User: My target is a DUF427 domain-containing protein from Actinomycetes, and my binder is a nanobody.

Target sequence: MAQGHTITIEKSERHVRVVRDGQVLAETDRALVLRETGCPPRYYLPAEDVRLELLTPSDTHTVCPFKGTASYWSLPGAPDLAWAYPDPKPEVAEIKDHLCFYEADVS

Starting nanobody: QVQLQESGGGLVQAGGSLRLSCTTSGFTIRLYILSWFRQAPGEEREFVGAISIRDSYTYYADSVKGRFTISRDNAKNTFYLQMNSLKTEDTAVYYCAAFKAPDGFLYGEEFYDYWGQGTQVTVSS

Here is the predicted structure of the unmutated complex.
Amino acid sequence: MAQGHTITIEKSERHVRVVRDGQVLAETDRALVLRETGCPPRYYLPAEDVRLELLTPSDTHTVCPFKGTASYWSLPGAPDLAWAYPDPKPEVAEIKDHLCFYEADVS
Amino acid sequence: QVQLQESGGGLVQAGGSLRLSCTTSGFTIRLYILSWFRQAPGEEREFVGAISIRDSYTYYADSVKGRFTISRDNAKNTFYLQMNSLKTEDTAVYYCAAFKAPDGFLYGEEFYDYWGQGTQVTVSS
Repeated sequence: MAQGHTITIEKSERHVRVVRDGQVLAETDRALVLRETGCPPRYYLPAEDVRLELLTPSDTHTVCPFKGTASYWSLPGAPDLAWAYPDPKPEVAEIKDHLCFYEADVS
Repeated sequence: QVQLQESGGGLVQAGGSLRLSCTTSGFTIRLYILSWFRQAPGEEREFVGAISIRDSYTYYADSVKGRFTISRDNAKNTFYLQMNSLKTEDTAVYYCAAFKAPDGFLYGEEFYDYWGQGTQVTVSS
């Protein structure tokens, strides 16, 4: 398969709420849904709707050839539970200033 | 230091099944994608399937979808490739490989940081 990797980004019509151990970490009606070959749908939440003061920046960085370099945030007992692409590649520029969480609840 | 080692290869008749193992060590970095590749003589390595280690999401090449399953043993540092309904065209050296990402996978072998030595699977007619 020479070409089969696709990424699409759409505005979500759903309310997205991220709760861990009874604490709301983020809540928004303005999430983006990123769909990527081989991945479950991922909800990217505007950073302004994330309670960043509750999270600890991580030294972890990873590189995706399609999206760029990811930076991470942690909570006690949940290392690297959230990530973002502060300088995303042009094809996914829309996710700039958005965070994605593992195990987000979508309602 | 991440190290990968495949095992479980062998000779099997078409229609049969075989389970490969990929034993991992040195996984102190929790953000790896583990993939299986295969290479027939004279061919480039081709992607078979992948698992995101953190959320256990799997993806498969069309040529093996429905016949191959990737799984992991939570009590061990071991990942499996269960190969069912084997065909002669599945004959190849099978490799496990890994790279860091929050999710996703990559078809190209050049993106993977770590590789096992490979295990031979031969499917006879």

Where is the binding site?

Reply: The modelled site includes the target's loop from Thr37 to Pro40, a nonpolar patch at Pro65 and Phe66, the basic residues Arg42 and Lys67, and the aromatics Tyr72, Trp83 and Tyr102. Nothing here is measured; all structures and outcomes come from a prediction model. Numbering is sequential along each chain and follows no antibody scheme. Each variant is compared with the parent, meaning the best design so far.

User: Is the Phe105 to Pro variant, in the nanobody's CDR3 loop, worth synthesizing for tighter binding?

Reply: Likely yes: it is predicted to bind better, and it becomes the parent. Phe105 lies against target Thr37 and Gly38, whereas proline meets target Pro65 and Phe66, taking over from binder Leu106. Hydrogen bonds also appear from binder Tyr107 to target His5 and from the binder's Pro102 backbone to target Arg42. A smaller residue may let CDR3 settle more favorably.

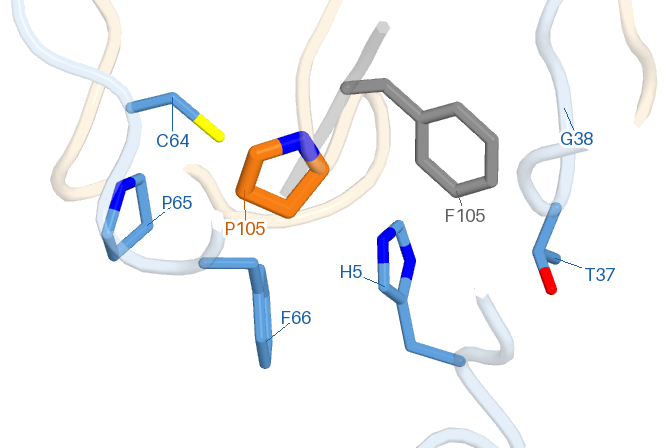
Phe105 to Pro near target Thr37, Gly38, Pro65 and Phe66, with the old side chain gray, the new one orange and target residues blue. These views use one predicted model apiece and draw its polar contacts as dashes; only those that persist from model to model count as bonds in the text.

User: What consequence does Tyr57 to Met, in CDR2, have for binding?

Reply: Predicted binding becomes much weaker. Tyr57 rests along target Gly38, Cys39 and Pro40. The methionine variant cannot be placed reliably on the target, so there are no new contacts to interpret, but a flexible chain may be a poor substitute for a flat ring.

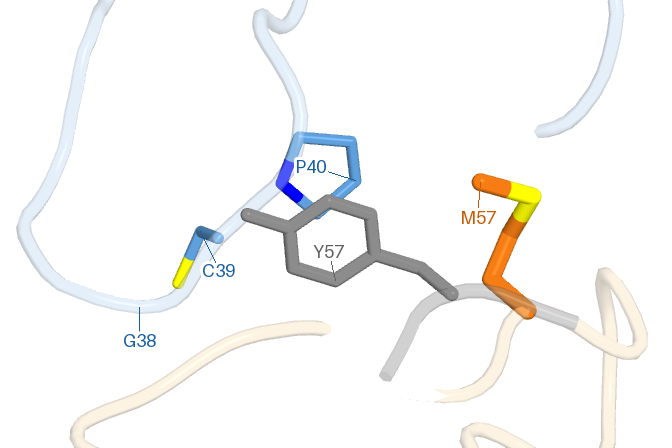
Tyr57 to Met beside target Gly38, Cys39 and Pro40.

User: What does Ser52 to Tyr, also in CDR2, do to affinity?

Reply: It raises predicted affinity greatly and is carried forward. Serine has no lasting contact, while tyrosine covers target Gly38, Cys39 and Pro40 and hydrogen-bonds to the Gly38 backbone. Binder Leu106 also reaches that glycine, though binder Tyr107 leaves target His5. Glycine leaves the loop's backbone exposed, which probably suits a broad ring tipped with a hydroxyl.

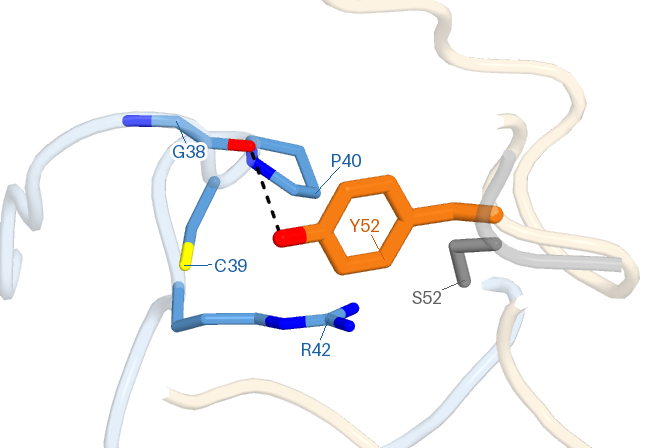
Ser52 to Tyr with target Gly38, Cys39, Pro40 and Arg42.

User: Is Ala101 to Ile together with Pro102 to Val, in CDR3, bad news?

Reply: Yes, the model predicts a large loss. Ala101 only grazes target Thr62 and Tyr72, and isoleucine meets target Cys64 instead. Pro102 sits against target Tyr72 and Trp83, its backbone bonded to Arg42. Valine keeps Trp83 and adds target Tyr102, but loses Tyr72 and that hydrogen bond. Either substitution could be responsible.

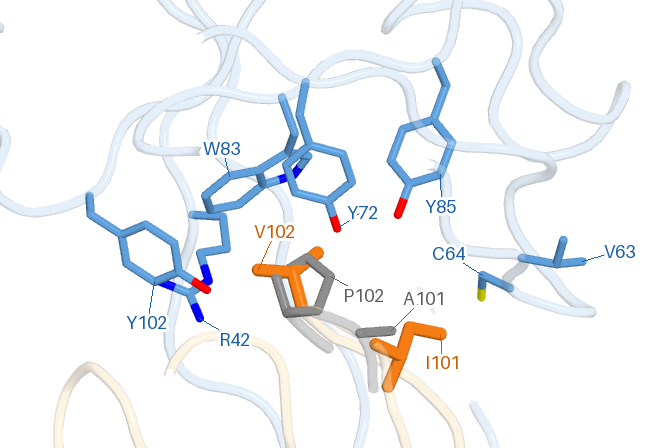
Ala101 to Ile and Pro102 to Val among target Arg42, Cys64, Tyr72, Trp83 and Tyr102.

User: Is a variant with Ile29 to Val, in CDR1, and Ala101 to Leu worth making?

Reply: No, it is expected to bind far worse. Neither residue at position 29 engages the target steadily. Leucine reaches target Thr60, Thr62, Tyr72 and Asp80, well beyond alanine's light touch, while binder Asp55 loses target Tyr102. The extra bulk may shift the binder's seating, although the two substitutions are not separated.

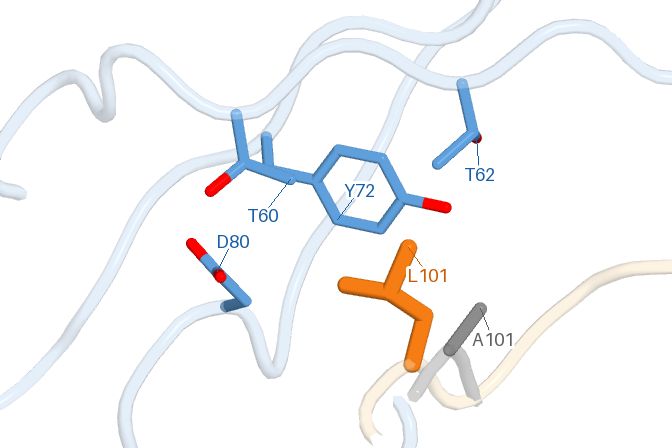
Ala101 to Leu near target Thr60, Thr62, Tyr72 and Asp80, with the old binder overlaid on the new pose.

User: How does Tyr57 to Ile affect binding?

Reply: Binding becomes weaker in the prediction. In this parent, tyrosine contacts target Cys39 and Pro40, and isoleucine keeps only Pro40. Binder Tyr59 picks up both residues and a hydrogen bond to the Cys39 backbone, which may partly make up for the missing ring.

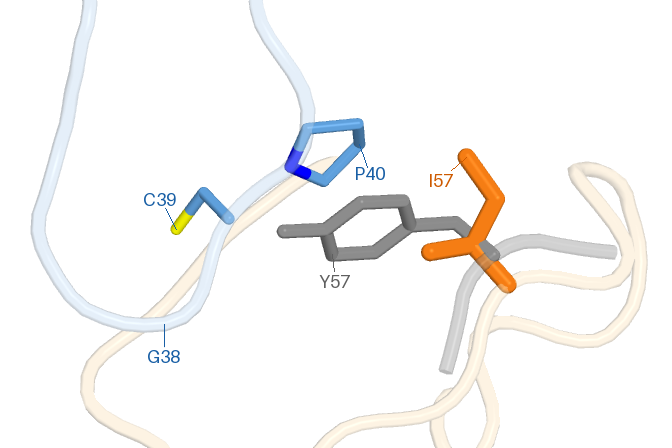
Tyr57 to Ile beside target Gly38, Cys39 and Pro40.

User: What does Gly104 to Gln, in CDR3, do to affinity?

Reply: It lowers the computed affinity. Glycine skims target His5, Glu36, Thr37 and Cys39. Glutamine instead contacts target Cys64 and hydrogen-bonds to the Val63 backbone, while binder Asp55 parts from target Tyr102. The new bond does not pay off, perhaps because the loop needs glycine's small size or backbone freedom.

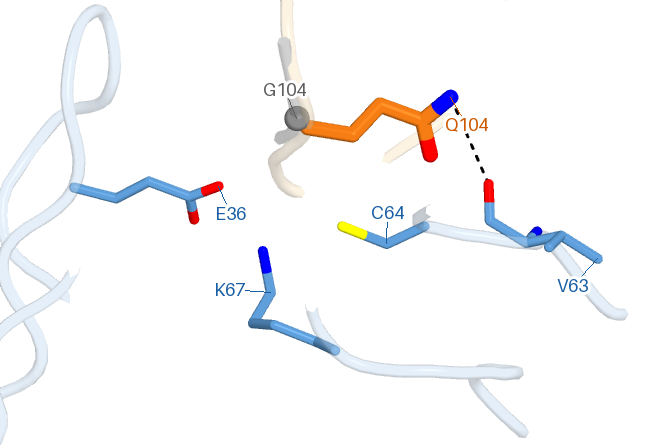
Gly104 to Gln with target Glu36, Val63, Cys64 and Lys67.

User: Is the neighboring substitution, Asp103 to His, bad news for binding?

Reply: Yes, predicted binding is far weaker. Asp103 touches target Cys39 and forms salt bridges with Arg42 and Lys67, despite the target's acidic Glu36 nearby. Histidine hydrogen-bonds to target Tyr72 and Tyr85, leans on Trp83 and reaches Lys67 through its backbone, but both salt bridges go, as does binder Pro102's bond to Arg42. A mostly neutral ring apparently cannot replace the negative charge.

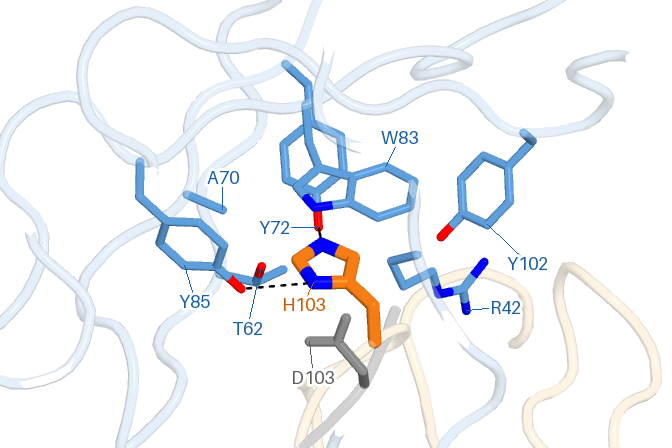
Asp103 to His among target Arg42, Tyr72, Trp83 and Tyr85.

User: Would Arg30 to Ser in CDR1, with Gly108 to Ile in CDR3, be worth synthesizing?

Reply: Likely yes: the pair is predicted to bind better, and both substitutions join the parent. Arg30 only brushes target Asp80 by this stage, and serine makes no stable contact. Neither does position 108, before or after. The contacts do not explain the gain, and neither substitution can be credited alone.

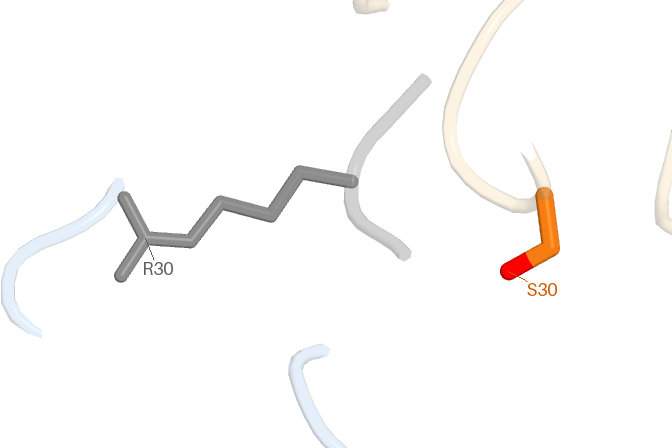
Arg30 to Ser, with the old binder overlaid on the new pose and no target residue near enough to draw.

User: What is the consequence of Ala101 to Met plus Leu106 to Asn, both in CDR3?

Reply: Modelled binding becomes weaker. Methionine trades alanine's faint contacts for target Cys64, and asparagine replaces leucine's packing against target Gly38 with a hydrogen bond to its backbone. Binder Asp103 gains packing on target Arg42 but loses its salt bridge to Lys67. Again a larger residue at 101 accompanies a loss, and again it comes with a second substitution.

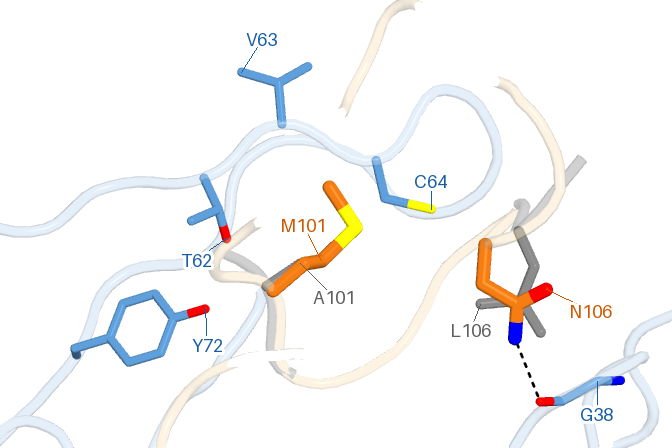
Ala101 to Met and Leu106 to Asn with target Gly38, Thr62, Cys64 and Tyr72.

User: What happens to affinity with Asp55 to Met, in CDR2?

Reply: It is predicted to fall. Aspartate pairs with target Arg42 and rests against Tyr102. Methionine keeps Tyr102 and adds target Pro40, but cannot form the salt bridge. Binder Arg54 also gives up its bridge to target Glu103 and bonds to the Asp80 backbone. Nonpolar contact seems not to repay the lost charge pairing.

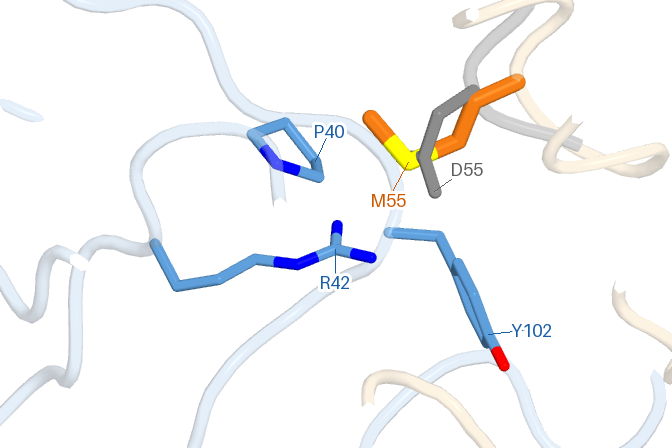
Asp55 to Met near target Pro40, Arg42 and Tyr102.

User: Is Asp55 to Gly bad news?

Reply: Yes, the expected loss of binding is large. Glycine holds neither target Arg42 nor Tyr102, and binder Asp103 loses its salt bridge to target Lys67. Methionine at least preserves packing here, which may be why it costs less.

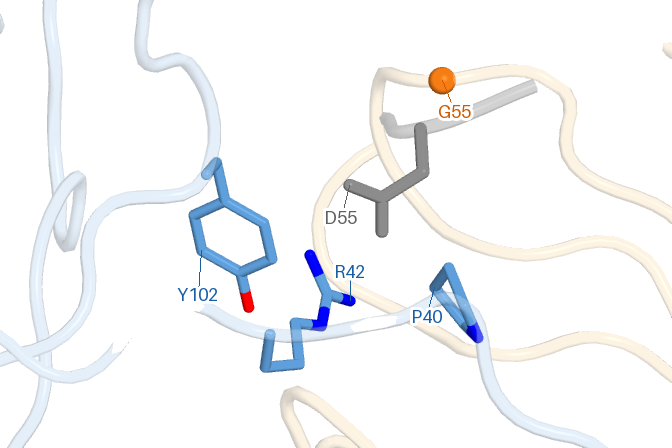
Asp55 to Gly near target Pro40, Arg42 and Tyr102.

User: Is Leu31 to Met, in CDR1, combined with Tyr52 to Ser worth making?

Reply: No, it is predicted to bind much worse. Leucine hardly reaches target Pro79 and Asp80, and methionine settles against Asp80. Serine, however, gives up all of tyrosine's hold on target Gly38, Cys39 and Pro40. That is probably the main cost, since the opposite substitution alone gives a large gain. The methionine's own effect is unknown.

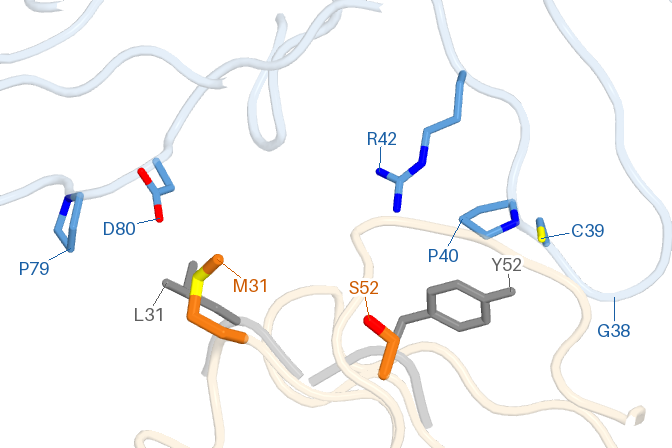
Leu31 to Met and Tyr52 to Ser with target Gly38, Cys39, Pro40, Pro79 and Asp80.

User: What consequence do Asp103 to Trp and Pro105 to Val have together?

Reply: Computed binding becomes far weaker. Tryptophan lies against target Val63, Cys64 and Pro65, abandoning the salt bridges to Arg42 and Lys67. Valine retains proline's contacts with target Pro65 and Phe66. Given the histidine result, the lost charge is the likelier cause, though valine may contribute.

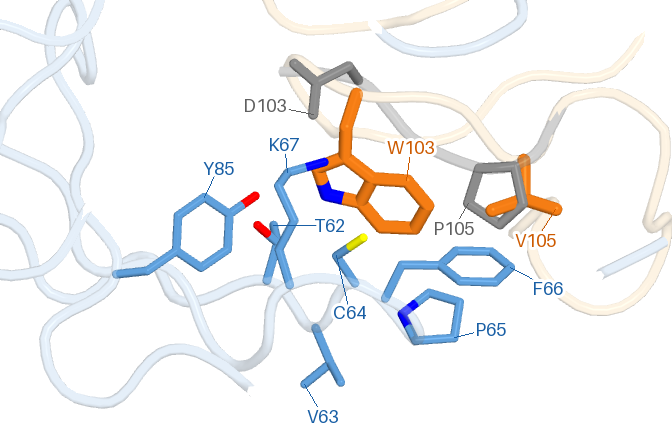
Asp103 to Trp and Pro105 to Val along target Val63 through Lys67.

User: What does Tyr57 to Ser do to affinity?

Reply: It lowers predicted affinity sharply. Tyr57 now hydrogen-bonds to the target's Cys39 backbone as well as covering Cys39 and Pro40, and serine keeps none of this. Binder Tyr52 also loses its grip on target Gly38 and Cys39, suggesting that the two rings support each other on this loop.

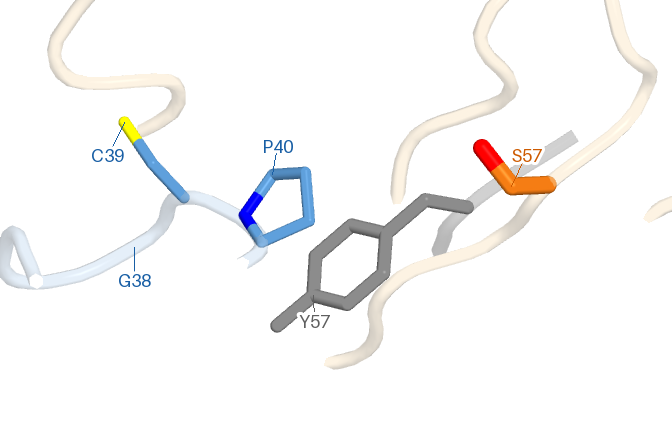
Tyr57 to Ser beside target Gly38, Cys39 and Pro40.

User: Is Pro105 to Asp bad news for binding?

Reply: It is neither good nor bad: predicted binding is about the same, and the parent keeps proline. Aspartate holds target Phe66 but not Pro65. Binder Asp103 exchanges its target Cys39 contact and Arg42 salt bridge for packing on Lys67 and a hydrogen bond to Tyr85. These shifts may cancel, and proline's ring appears not to be essential.

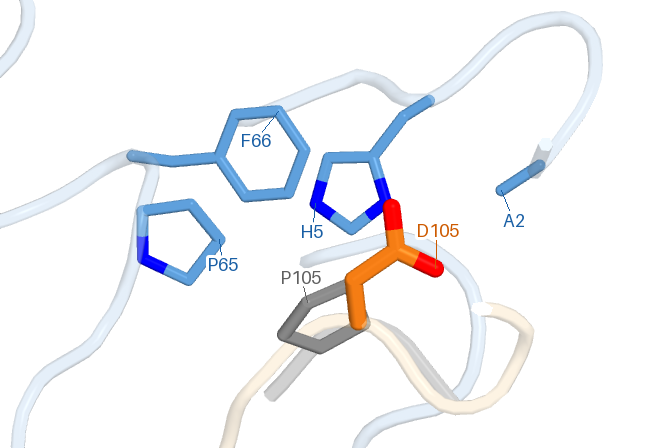
Pro105 to Asp with target Ala2, His5, Pro65 and Phe66.

User: Is the Pro102 to Trp variant worth synthesizing?

Reply: No, its modelled binding is far worse. Tryptophan keeps the backbone bond to target Arg42 and the contact with Tyr72, but swaps target Trp83 for Asp80 and Tyr102. Meanwhile binder Tyr52 comes away from target Gly38 and Cys39. Fitting a large ring into CDR3 seems to unseat part of CDR2.

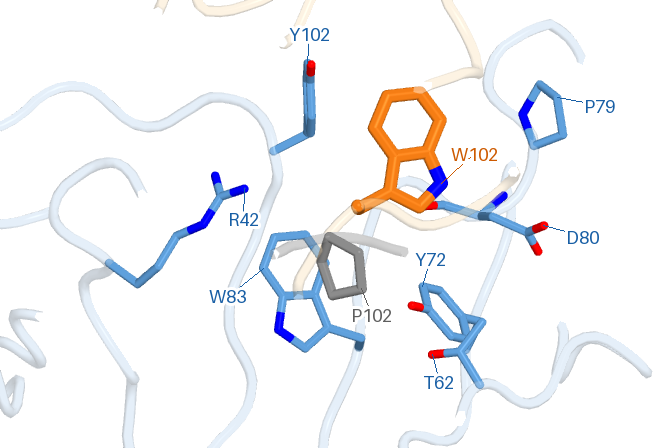
Pro102 to Trp among target Arg42, Tyr72, Asp80, Trp83 and Tyr102.

User: Which design ranks best overall?

Reply: It is the one carrying Arg30 to Ser, Ser52 to Tyr, Phe105 to Pro and Gly108 to Ile. It is predicted to bind far better than the start, and its interface is modelled with confidence.

Final nanobody: QVQLQESGGGLVQAGGSLRLSCTTSGFTISLYILSWFRQAPGEEREFVGAIYIRDSYTYYADSVKGRFTISRDNAKNTFYLQMNSLKTEDTAVYYCAAFKAPDGPLYIEEFYDYWGQGTQVTVSS

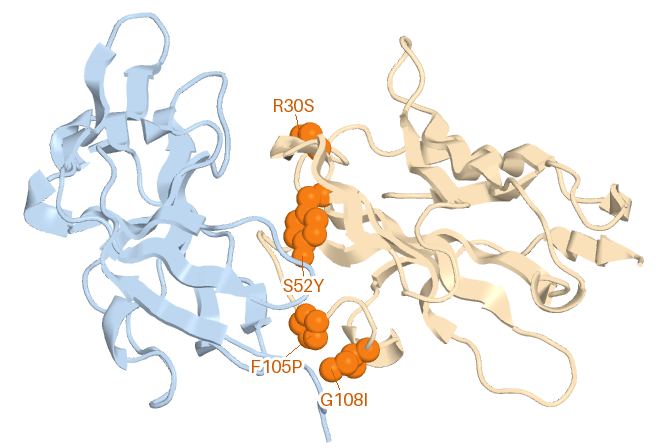
The whole final complex, with the target pale blue, the binder pale orange and side chains that differ from the start as orange spheres.

User: What does this target want from a binder?

Reply: The predictions favor tyrosines at binder positions 52 and 57, covering the target's Gly38 to Pro40 stretch and hydrogen-bonding to its backbone. They also favor aspartates at binder positions 55 and 103, the first facing target Arg42 and the second both Arg42 and Lys67.

Around binder Asp103, they favor compact residues: Pro102 against target Tyr72 and Trp83, glycine at 104, and probably alanine at 101, although it changes only in pairs. At binder position 105, beside target Phe66, proline does better than phenylalanine, and aspartate does about as well as proline. Binder Ser30 and Ile108 are favored together, for reasons the contacts do not show.

The things to avoid are removing either tyrosine ring, neutralizing either aspartate, and adding bulk from 101 to 104. Larger side chains there find new contacts, yet every variant carrying one is predicted to bind more weakly.